Researcher: The target is a DUF2007 domain-containing protein from an Acidimicrobiia bacterium. Its site spans a strand, neighbouring loops and a glutamate-rich helix, and the binder is an antibody Fv.

Target sequence: MSDDIVEIARYFNIIEGEVACAQLRAEGINAYLKTDNAGGVHPELNFTRGARLMVLAADEERATQIVEAE

Starting Fv: VH: EVQLVESGGGLVQPGGSLRLSCAASGFTLSSYIMHWVRQAPGKGLEWVASISTSYGATYYADSVKGRFTISADTSKNTAYLQMNSLRAEDTAVYYCARDRGDSKGNLFVLAYWGQGTLVTVSS VL: DIQMTQSPSSLSASVGDRVTITCRASQSIDRFFAWYQQKPGKAPKLLIYSANLLQSGVPSRFSGSRSGTDFTLTISSLQPEDFATYYCQQTYSDTLTFGQGTKVEIK

Predicted structure:
Amino acid sequence: MSDDIVEIARYFNIIEGEVACAQLRAEGINAYLKTDNAGGVHPELNFTRGARLMVLAADEERATQIVEAE
Amino acid sequence: EVQLVESGGGLVQPGGSLRLSCAASGFTLSSYIMHWVRQAPGKGLEWVASISTSYGATYYADSVKGRFTISADTSKNTAYLQMNSLRAEDTAVYYCARDRGDSKGNLFVLAYWGQGTLVTVSS
Amino acid sequence: DIQMTQSPSSLSASVGDRVTITCRASQSIDRFFAWYQQKPGKAPKLLIYSANLLQSGVPSRFSGSRSGTDFTLTISSLQPEDFATYYCQQTYSDTLTFGQGTKVEIK
Repeated sequence: MSDDIVEIARYFNIIEGEVACAQLRAEGINAYLKTDNAGGVHPELNFTRGARLMVLAADEERATQIVEAE
Repeated sequence: EVQLVESGGGLVQPGGSLRLSCAASGFTLSSYIMHWVRQAPGKGLEWVASISTSYGATYYADSVKGRFTISADTSKNTAYLQMNSLRAEDTAVYYCARDRGDSKGNLFVLAYWGQGTLVTVSS
Repeated sequence: DIQMTQSPSSLSASVGDRVTITCRASQSIDRFFAWYQQKPGKAPKLLIYSANLLQSGVPSRFSGSRSGTDFTLTISSLQPEDFATYYCQQTYSDTLTFGQGTKVEIK
């Protein structure tokens, strides 16, 4: 159903992720950033450690197109 | 115009060393992750190493860990691959590639590629 | 490491044919997936990223789709310049991995 949560983008730079998240919310999409390396005890610099942009599965395609737009 | 020009390939004996260069133009190298990908004759693509100077991170394939070192000189806008303890199975065309970048949340997408430089490891 | 398995390994087709190439990831990688084209003696060229987005300058006859861990590249009407080897890649992990390639030959 449309309540599944999916990841559509990842950002090393959290500010880029915050901008994208705000852009989606301005378009009426329920979006949030997941930064689930709690506490930063192991600050490994890799792609999976970045800020992850999460949306409902029903919004996946539209949200992806919005963040890829100029 | 984004351009990447590899150089430094050639014939080398097993156990030897070689340093590859990737001269970048049309963009600031420190703003992107740079990658080396190799292709043995008649074979597929194999990722070798990546560097982000802005995040201070390097990544290596298991097959080259401890033998190869990726680096960059941002003042020359050039990335490097130092290859030590070369083996016959390292024979390949070596490509450098620029990542698409973080601004759209799509890292590890190899948007621009150089022409490649051939490394032959043979007795 | 995430294995990417392409099929078929090769195919022959005529100009105008619809061609489909598939790639399966050994685990979930969400939409973090790309397709590349490589012609003999040339570097690979990015075609599609994020499963279904066309890179700038790529003809619209190329398209990508995803179903779970199965990814598909479709060429809607094969052209003579599409003779090439096609590679898939997961972009999910910082340990990049490619499929073994699919060679497309024009009859």

Modeller: All structures and outcomes here are computed, not measured. Numbering runs sequentially along each chain; binder residues are marked VH or VL, and unmarked ones are the target's.

Researcher: What happens with VH Lys104 to Arg and VL Thr95 to Leu?

Modeller: The pair is expected to hurt. VH Lys104 lies against Glu68 and hydrogen-bonds to its backbone, while VL Thr95 has no steady contact. Arginine keeps the charge, but the design has no reliable pose to explain the loss.

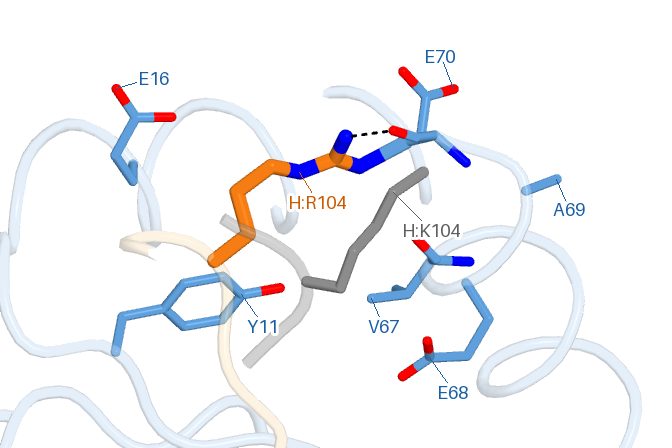
VH Lys104 to Arg near target Glu16 and Glu68, with old side chains gray, new ones orange and target residues blue. These views use one predicted model apiece and draw its polar contacts as dashes; only those that persist from model to model count as bonds in the text.

Researcher: And VH Arg100 to Leu and Gly105 to Met, with VL Asp30 to Tyr and Tyr92 to Phe?

Modeller: This is a poorer predicted binder, with an uncertain pose. Leucine cannot keep VH Arg100's salt bridge to Glu68, and phenylalanine lacks VL Tyr92's hydroxyl beside Arg10. Methionine may also crowd the spot where VH Gly105 pairs with Arg10's backbone.

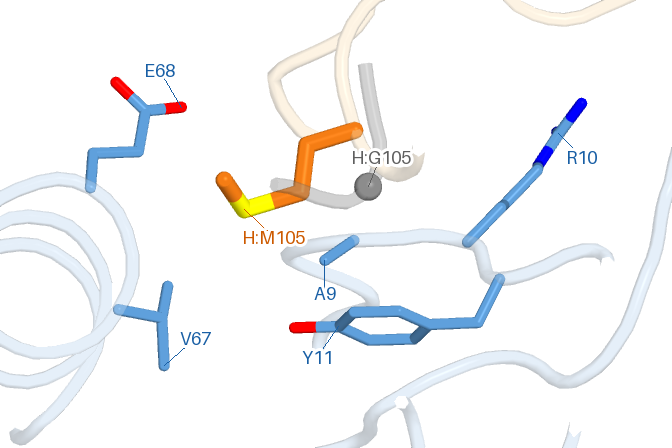
VH Gly105 to Met beside target Arg10, Tyr11 and Glu68.

Researcher: What about VL Asp30 to Leu and Arg31 to Ile?

Modeller: The modelled interaction gets weaker, and no pose is convincing. Leucine removes a like charge near Glu7, but isoleucine gives up VL Arg31's salt bridge to Glu60, which may matter more. The starting Fv remains the parent.

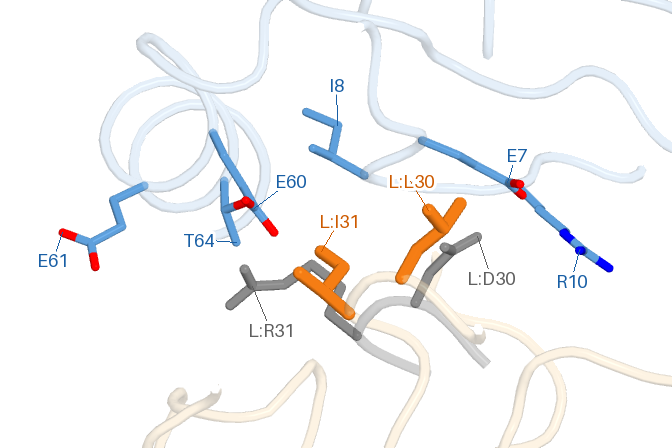
VL Arg31 to Ile and Asp30 to Leu near target Glu7, Ile8 and Glu60.

Researcher: And VL Asp30 to Asn with Gln55 to His?

Modeller: Together they are expected to help greatly, and this becomes the parent. VL Asn30 hydrogen-bonds to Glu7, where aspartate faced a like charge. VL His55 bonds to Glu70, where glutamine had no steady contact, and VH Arg100 gains a salt bridge to Glu70 too. Neutral hydrogen-bond donors plausibly suit these acids, though neither substitution is isolated.

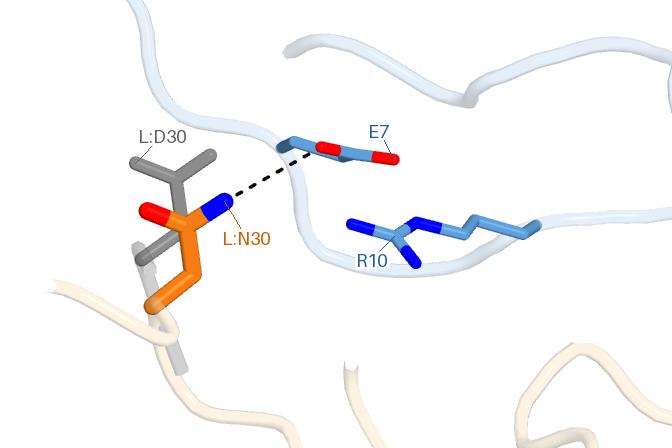
VL Asp30 to Asn beside target Glu7 and Arg10.

Researcher: How about VH Ile33 to Leu, Ser52 to Tyr and Ala111 to Gly, with VL His55 back to Gln?

Modeller: That set is computed to be strongly unfavorable. In the parent, VH Ile33 rests against Phe12 and VL His55 bonds to Glu70; the other two make no steady contact. Disturbing either contact could matter, but the pose is too uncertain to tell.

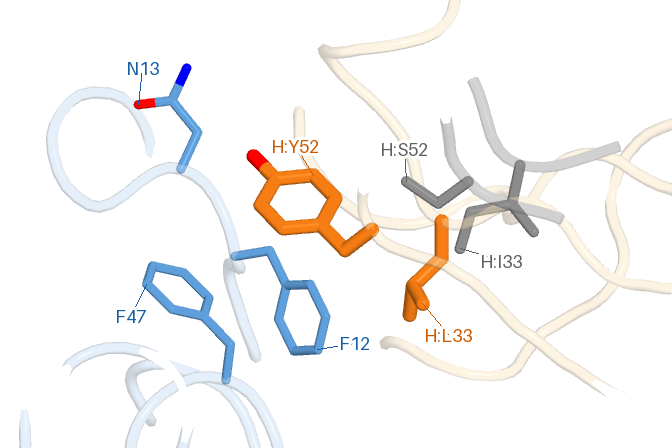
VH Ile33 to Leu and Ser52 to Tyr near target Phe12 and Phe47.

Researcher: Take VH Asp102 to Thr, Leu107 to Thr and Phe108 to Tyr, with VL His55 to Arg.

Modeller: The modelled interaction gets stronger, making this the parent. Both threonines keep contact with Phe12, although VH 107 loses Phe47. VH Tyr108 trades Phe47 for Phe12 and Arg49, and VL Thr91 gains a backbone hydrogen bond to Arg49. VL Arg55 only grazes Glu70, losing histidine's bond. Engaging Arg49 and removing a charge beside Phe12's ring may outweigh the losses.

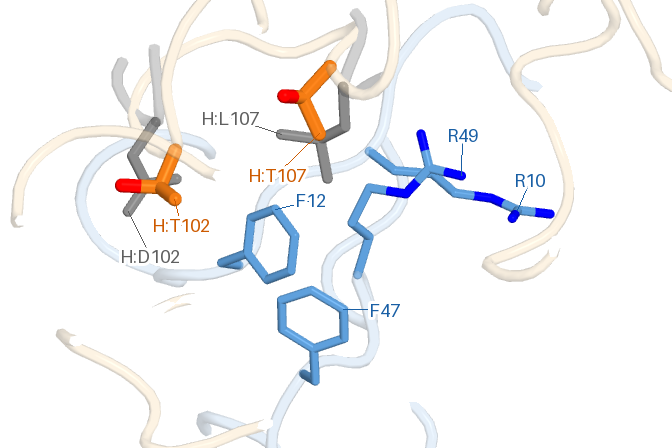
VH Leu107 to Thr and Asp102 to Thr near target Phe12, Phe47 and Arg49.

Researcher: What of VH Ser52 to Asn, Ser103 to Asn and Gly105 to Ala, with VL Leu54 to Gln?

Modeller: These are expected to hurt. VH Ala105 touches Ala9, Tyr11 and Glu68 but loses glycine's backbone bonds to Arg10 and Glu68, suggesting even a methyl group fits badly. VH 52 loses Phe47, VH 103 still meets Glu16, and VL 54 stays out of contact.

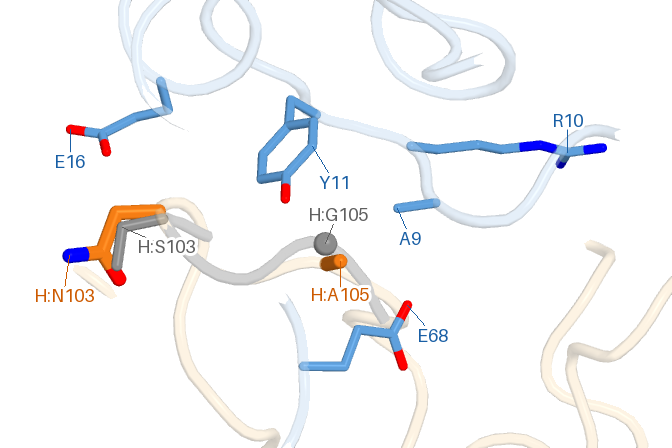
VH Gly105 to Ala and Ser103 to Asn near target Arg10, Glu16 and Glu68.

Researcher: And VH Ser52 to Trp, with VL Ser56 to Gly, Thr91 to Lys and Asp94 to Asn?

Modeller: The result is a much poorer predicted binder. VH Trp52 adds contact with Phe12 and VL Asn94 bonds to Glu44, but VL 56 and VL 91 lose their backbone bonds to Glu70 and Arg49. VH Ile33 also leaves Phe12. Lysine may be unwelcome near the positive Arg49.

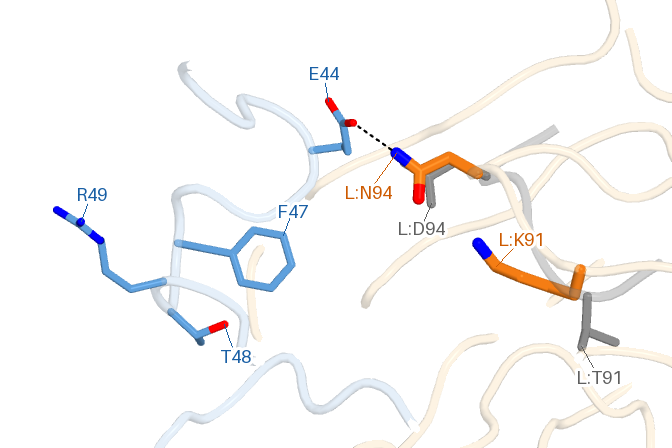
VL Asp94 to Asn and Thr91 to Lys near target Glu44 and Arg49.

Researcher: What do VH Thr107 to Ser and VL Thr91 to Pro do?

Modeller: They weaken the modelled interaction. Serine, lacking threonine's methyl, loses Phe12, and proline loses the backbone bond to Arg49. A new contact between VH Tyr55 and Phe47 apparently does not compensate.

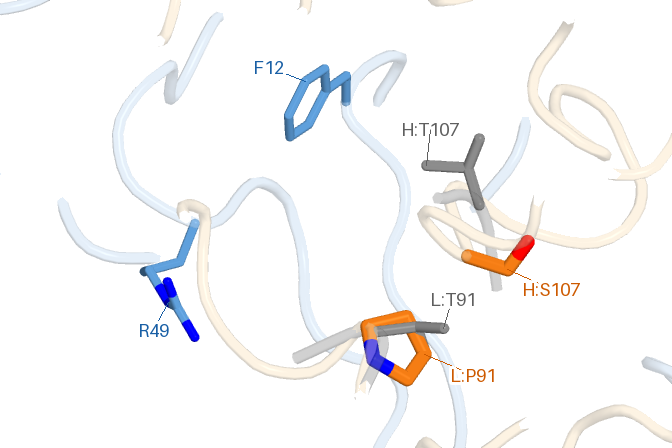
VH Thr107 to Ser and VL Thr91 to Pro near target Phe12 and Arg49.

Researcher: Consider VH Asn106 to His, with VL Phe32 to Leu, Ser50 to Asn and Tyr92 to His.

Modeller: This is expected to hurt badly, and the pose is unresolved. In the parent, VL Phe32 covers the strand from Glu7 to Arg10, VL Tyr92 holds Arg10 and Arg49, and VH Asn106 bonds to Glu68. Shrinking both aromatic side chains may loosen the grip on the strand.

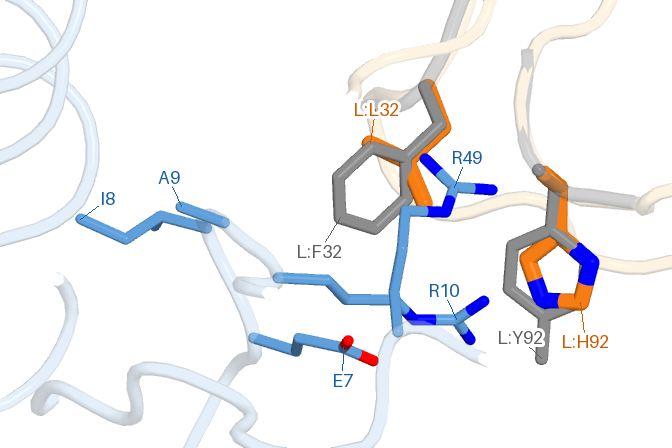
VL Phe32 to Leu and Tyr92 to His, laid onto the parent's pose, near target Ile8, Arg10 and Arg49.

Researcher: And VH Ile33 to Leu, Thr102 to Val and Gly105 to Tyr, with VL Phe32 to Trp?

Modeller: The combination is computed to be very unfavorable, with no dependable pose. The first two alter contacts with Phe12. The others add bulk where the parent already lies against the strand, so crowding is plausible.

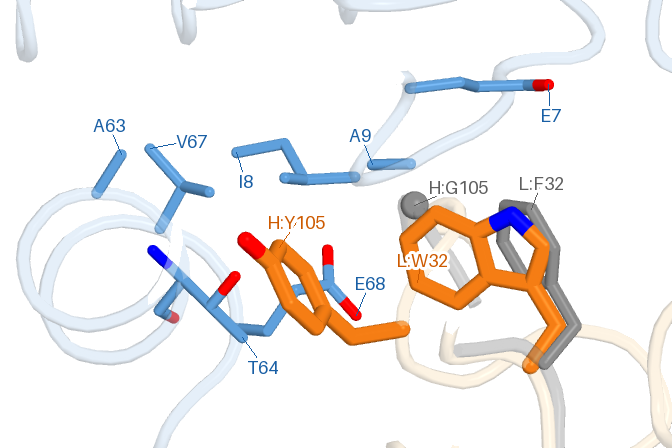
VH Gly105 to Tyr and VL Phe32 to Trp, laid onto the parent's pose, near target Ile8, Ala9 and Glu68.

Researcher: What about VL Phe32 to Leu with Tyr49 to Thr?

Modeller: The modelled interaction gets much weaker. Leucine keeps only Glu7 of the strand contacts, and the short threonine loses tyrosine's bonds to the Glu68 and Glu70 backbone. The Fv shifts and VH Gly105 loses its bonds, suggesting one or both rings help seat it.

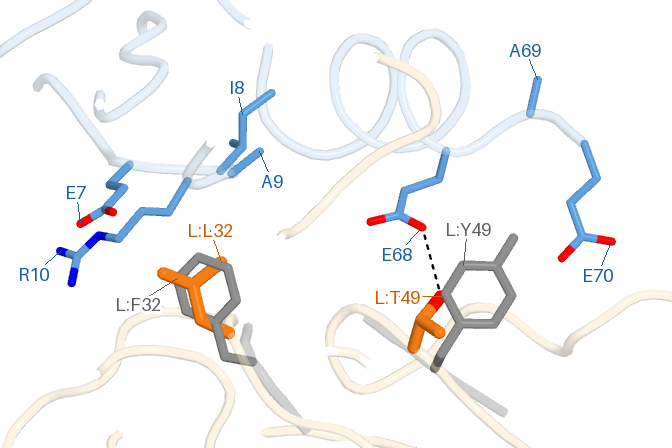
VL Phe32 to Leu and Tyr49 to Thr beside target Glu7 to Arg10 and Glu68 to Glu70.

Researcher: And VH Thr102 to Tyr and Gly105 to Tyr, with VL Phe32 to Glu and Ser56 to His?

Modeller: Predicted binding falls sharply, and the placement is unreliable. Glutamate would replace the strand-covering ring with a like charge near Glu7, while VH Tyr105 may obstruct backbone pairing with Arg10. Contacts with Phe12 and Glu70 are also at stake.

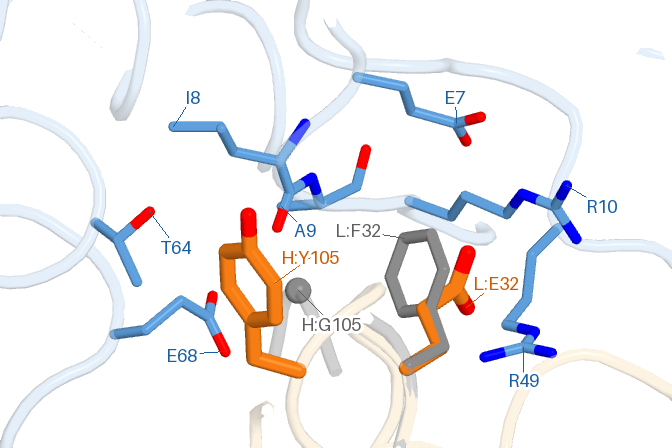
VH Gly105 to Tyr and VL Phe32 to Glu, laid onto the parent's pose, near target Glu7, Arg10 and Glu68.

Researcher: How do VL Asn30 to Thr, Leu53 to Tyr, Ser56 to Ile and Tyr92 to Gln fare?

Modeller: They are computed to be highly unfavorable. VL Tyr53 adds a bond to Gln65's backbone, but VL Thr30 loses the Glu7 bond, VL Ile56 loses Glu70, and VL Gln92 keeps only a backbone bond to Arg10. VH Arg100, Gly105 and Asn106 each lose a bond to Glu68, so the disruption seems to spread.

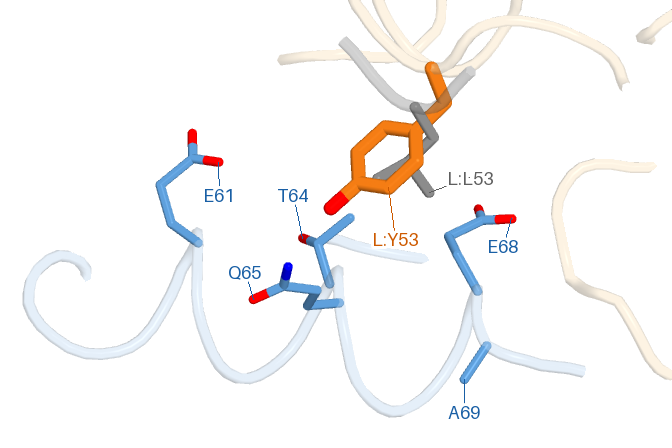
VL Leu53 to Tyr near target Thr64, Gln65 and Glu68.

Researcher: What about VH Gly101 to Lys, Lys104 to Phe, Thr107 to Ser and Tyr108 to Phe?

Modeller: That makes a poorer predicted binder. VH Lys101 gains a salt bridge to Glu68, VH Phe104 meets Glu16, and VH Phe108 keeps tyrosine's contacts. However, VH Ser107 loses Phe12 and VH Gly105 loses both backbone bonds, which may cost more than the salt bridge adds.

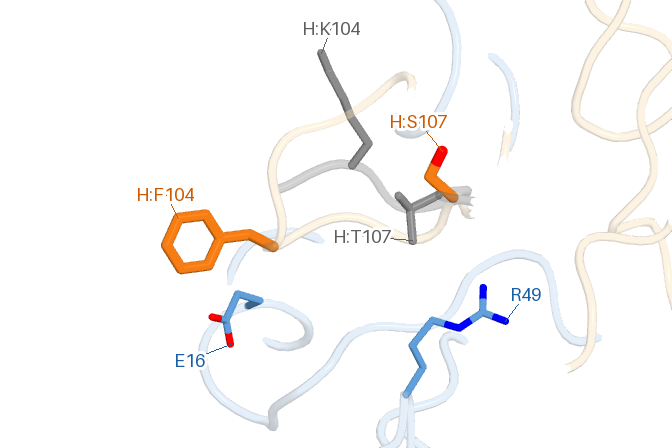
VH Lys104 to Phe and Thr107 to Ser, with the parent laid onto the new pose, near target Glu16 and Arg49.

Researcher: And VH Asn106 to His and Thr107 to Glu, with VL Arg31 to His and Tyr49 to Arg?

Modeller: These are expected to hurt considerably. VL His31 gives up salt bridges to Glu60 and Glu61, VH Glu107 leaves Phe12, and VL Arg49 trades bonds to the target backbone for a salt bridge to Glu68. The pose moves, with VH His106 pairing with Arg10 in place of VH Gly105. The new contacts apparently cannot replace the old arrangement.

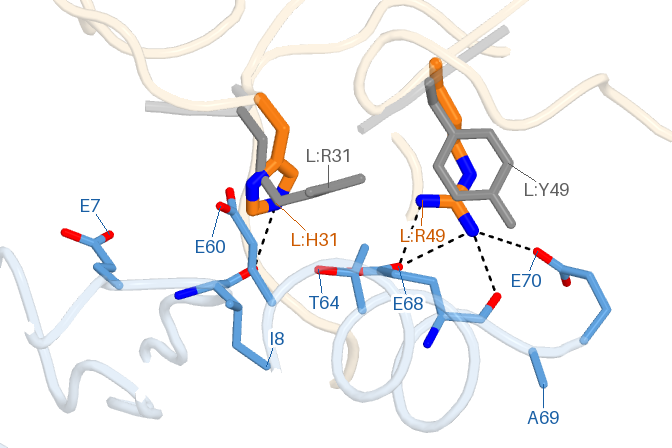
VL Arg31 to His and Tyr49 to Arg near target Ile8, Glu60 and Glu68.

Researcher: Which design comes out best?

Modeller: The one carrying VH Thr102, Thr107 and Tyr108 with VL Asn30 and Arg55. It is a far better predicted binder than the start, with a confidently modelled interface.

Final Fv: VH: EVQLVESGGGLVQPGGSLRLSCAASGFTLSSYIMHWVRQAPGKGLEWVASISTSYGATYYADSVKGRFTISADTSKNTAYLQMNSLRAEDTAVYYCARDRGTSKGNTYVLAYWGQGTLVTVSS VL: DIQMTQSPSSLSASVGDRVTITCRASQSINRFFAWYQQKPGKAPKLLIYSANLLRSGVPSRFSGSRSGTDFTLTISSLQPEDFATYYCQQTYSDTLTFGQGTKVEIK

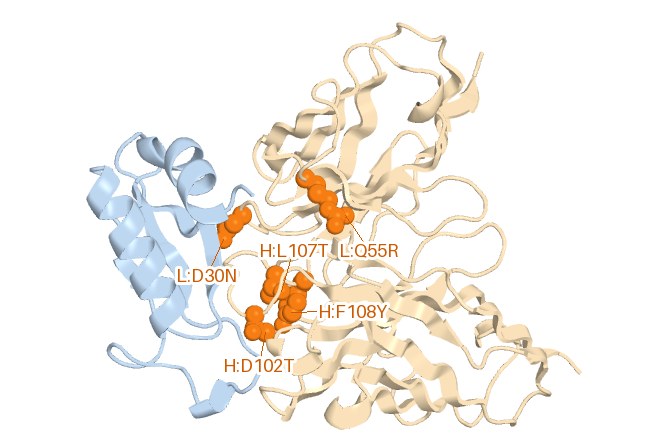
The final complex, with the target pale blue, the binder pale orange and side chains that differ from the start as orange spheres.

Researcher: What does this target want from a binder?

Modeller: Along the Glu7 to Arg10 strand, the predictions favor a neutral donor at VL 30, phenylalanine at VL 32, tyrosine at VL 92 and glycine at VH 105. The acidic stretch from Glu60 to Glu70 suits arginines at VL 31 and VH 100, with VL Tyr49 bonding to its backbone. Around Phe12, Phe47 and Arg49, they favor VH Ile33, Thr102, Thr107 and Tyr108, with VL Thr91. They disfavor acids facing Glu7, any side chain at VH 105, and new contacts that cost backbone hydrogen bonds. Since substitutions always come in groups, each single-position preference remains an inference.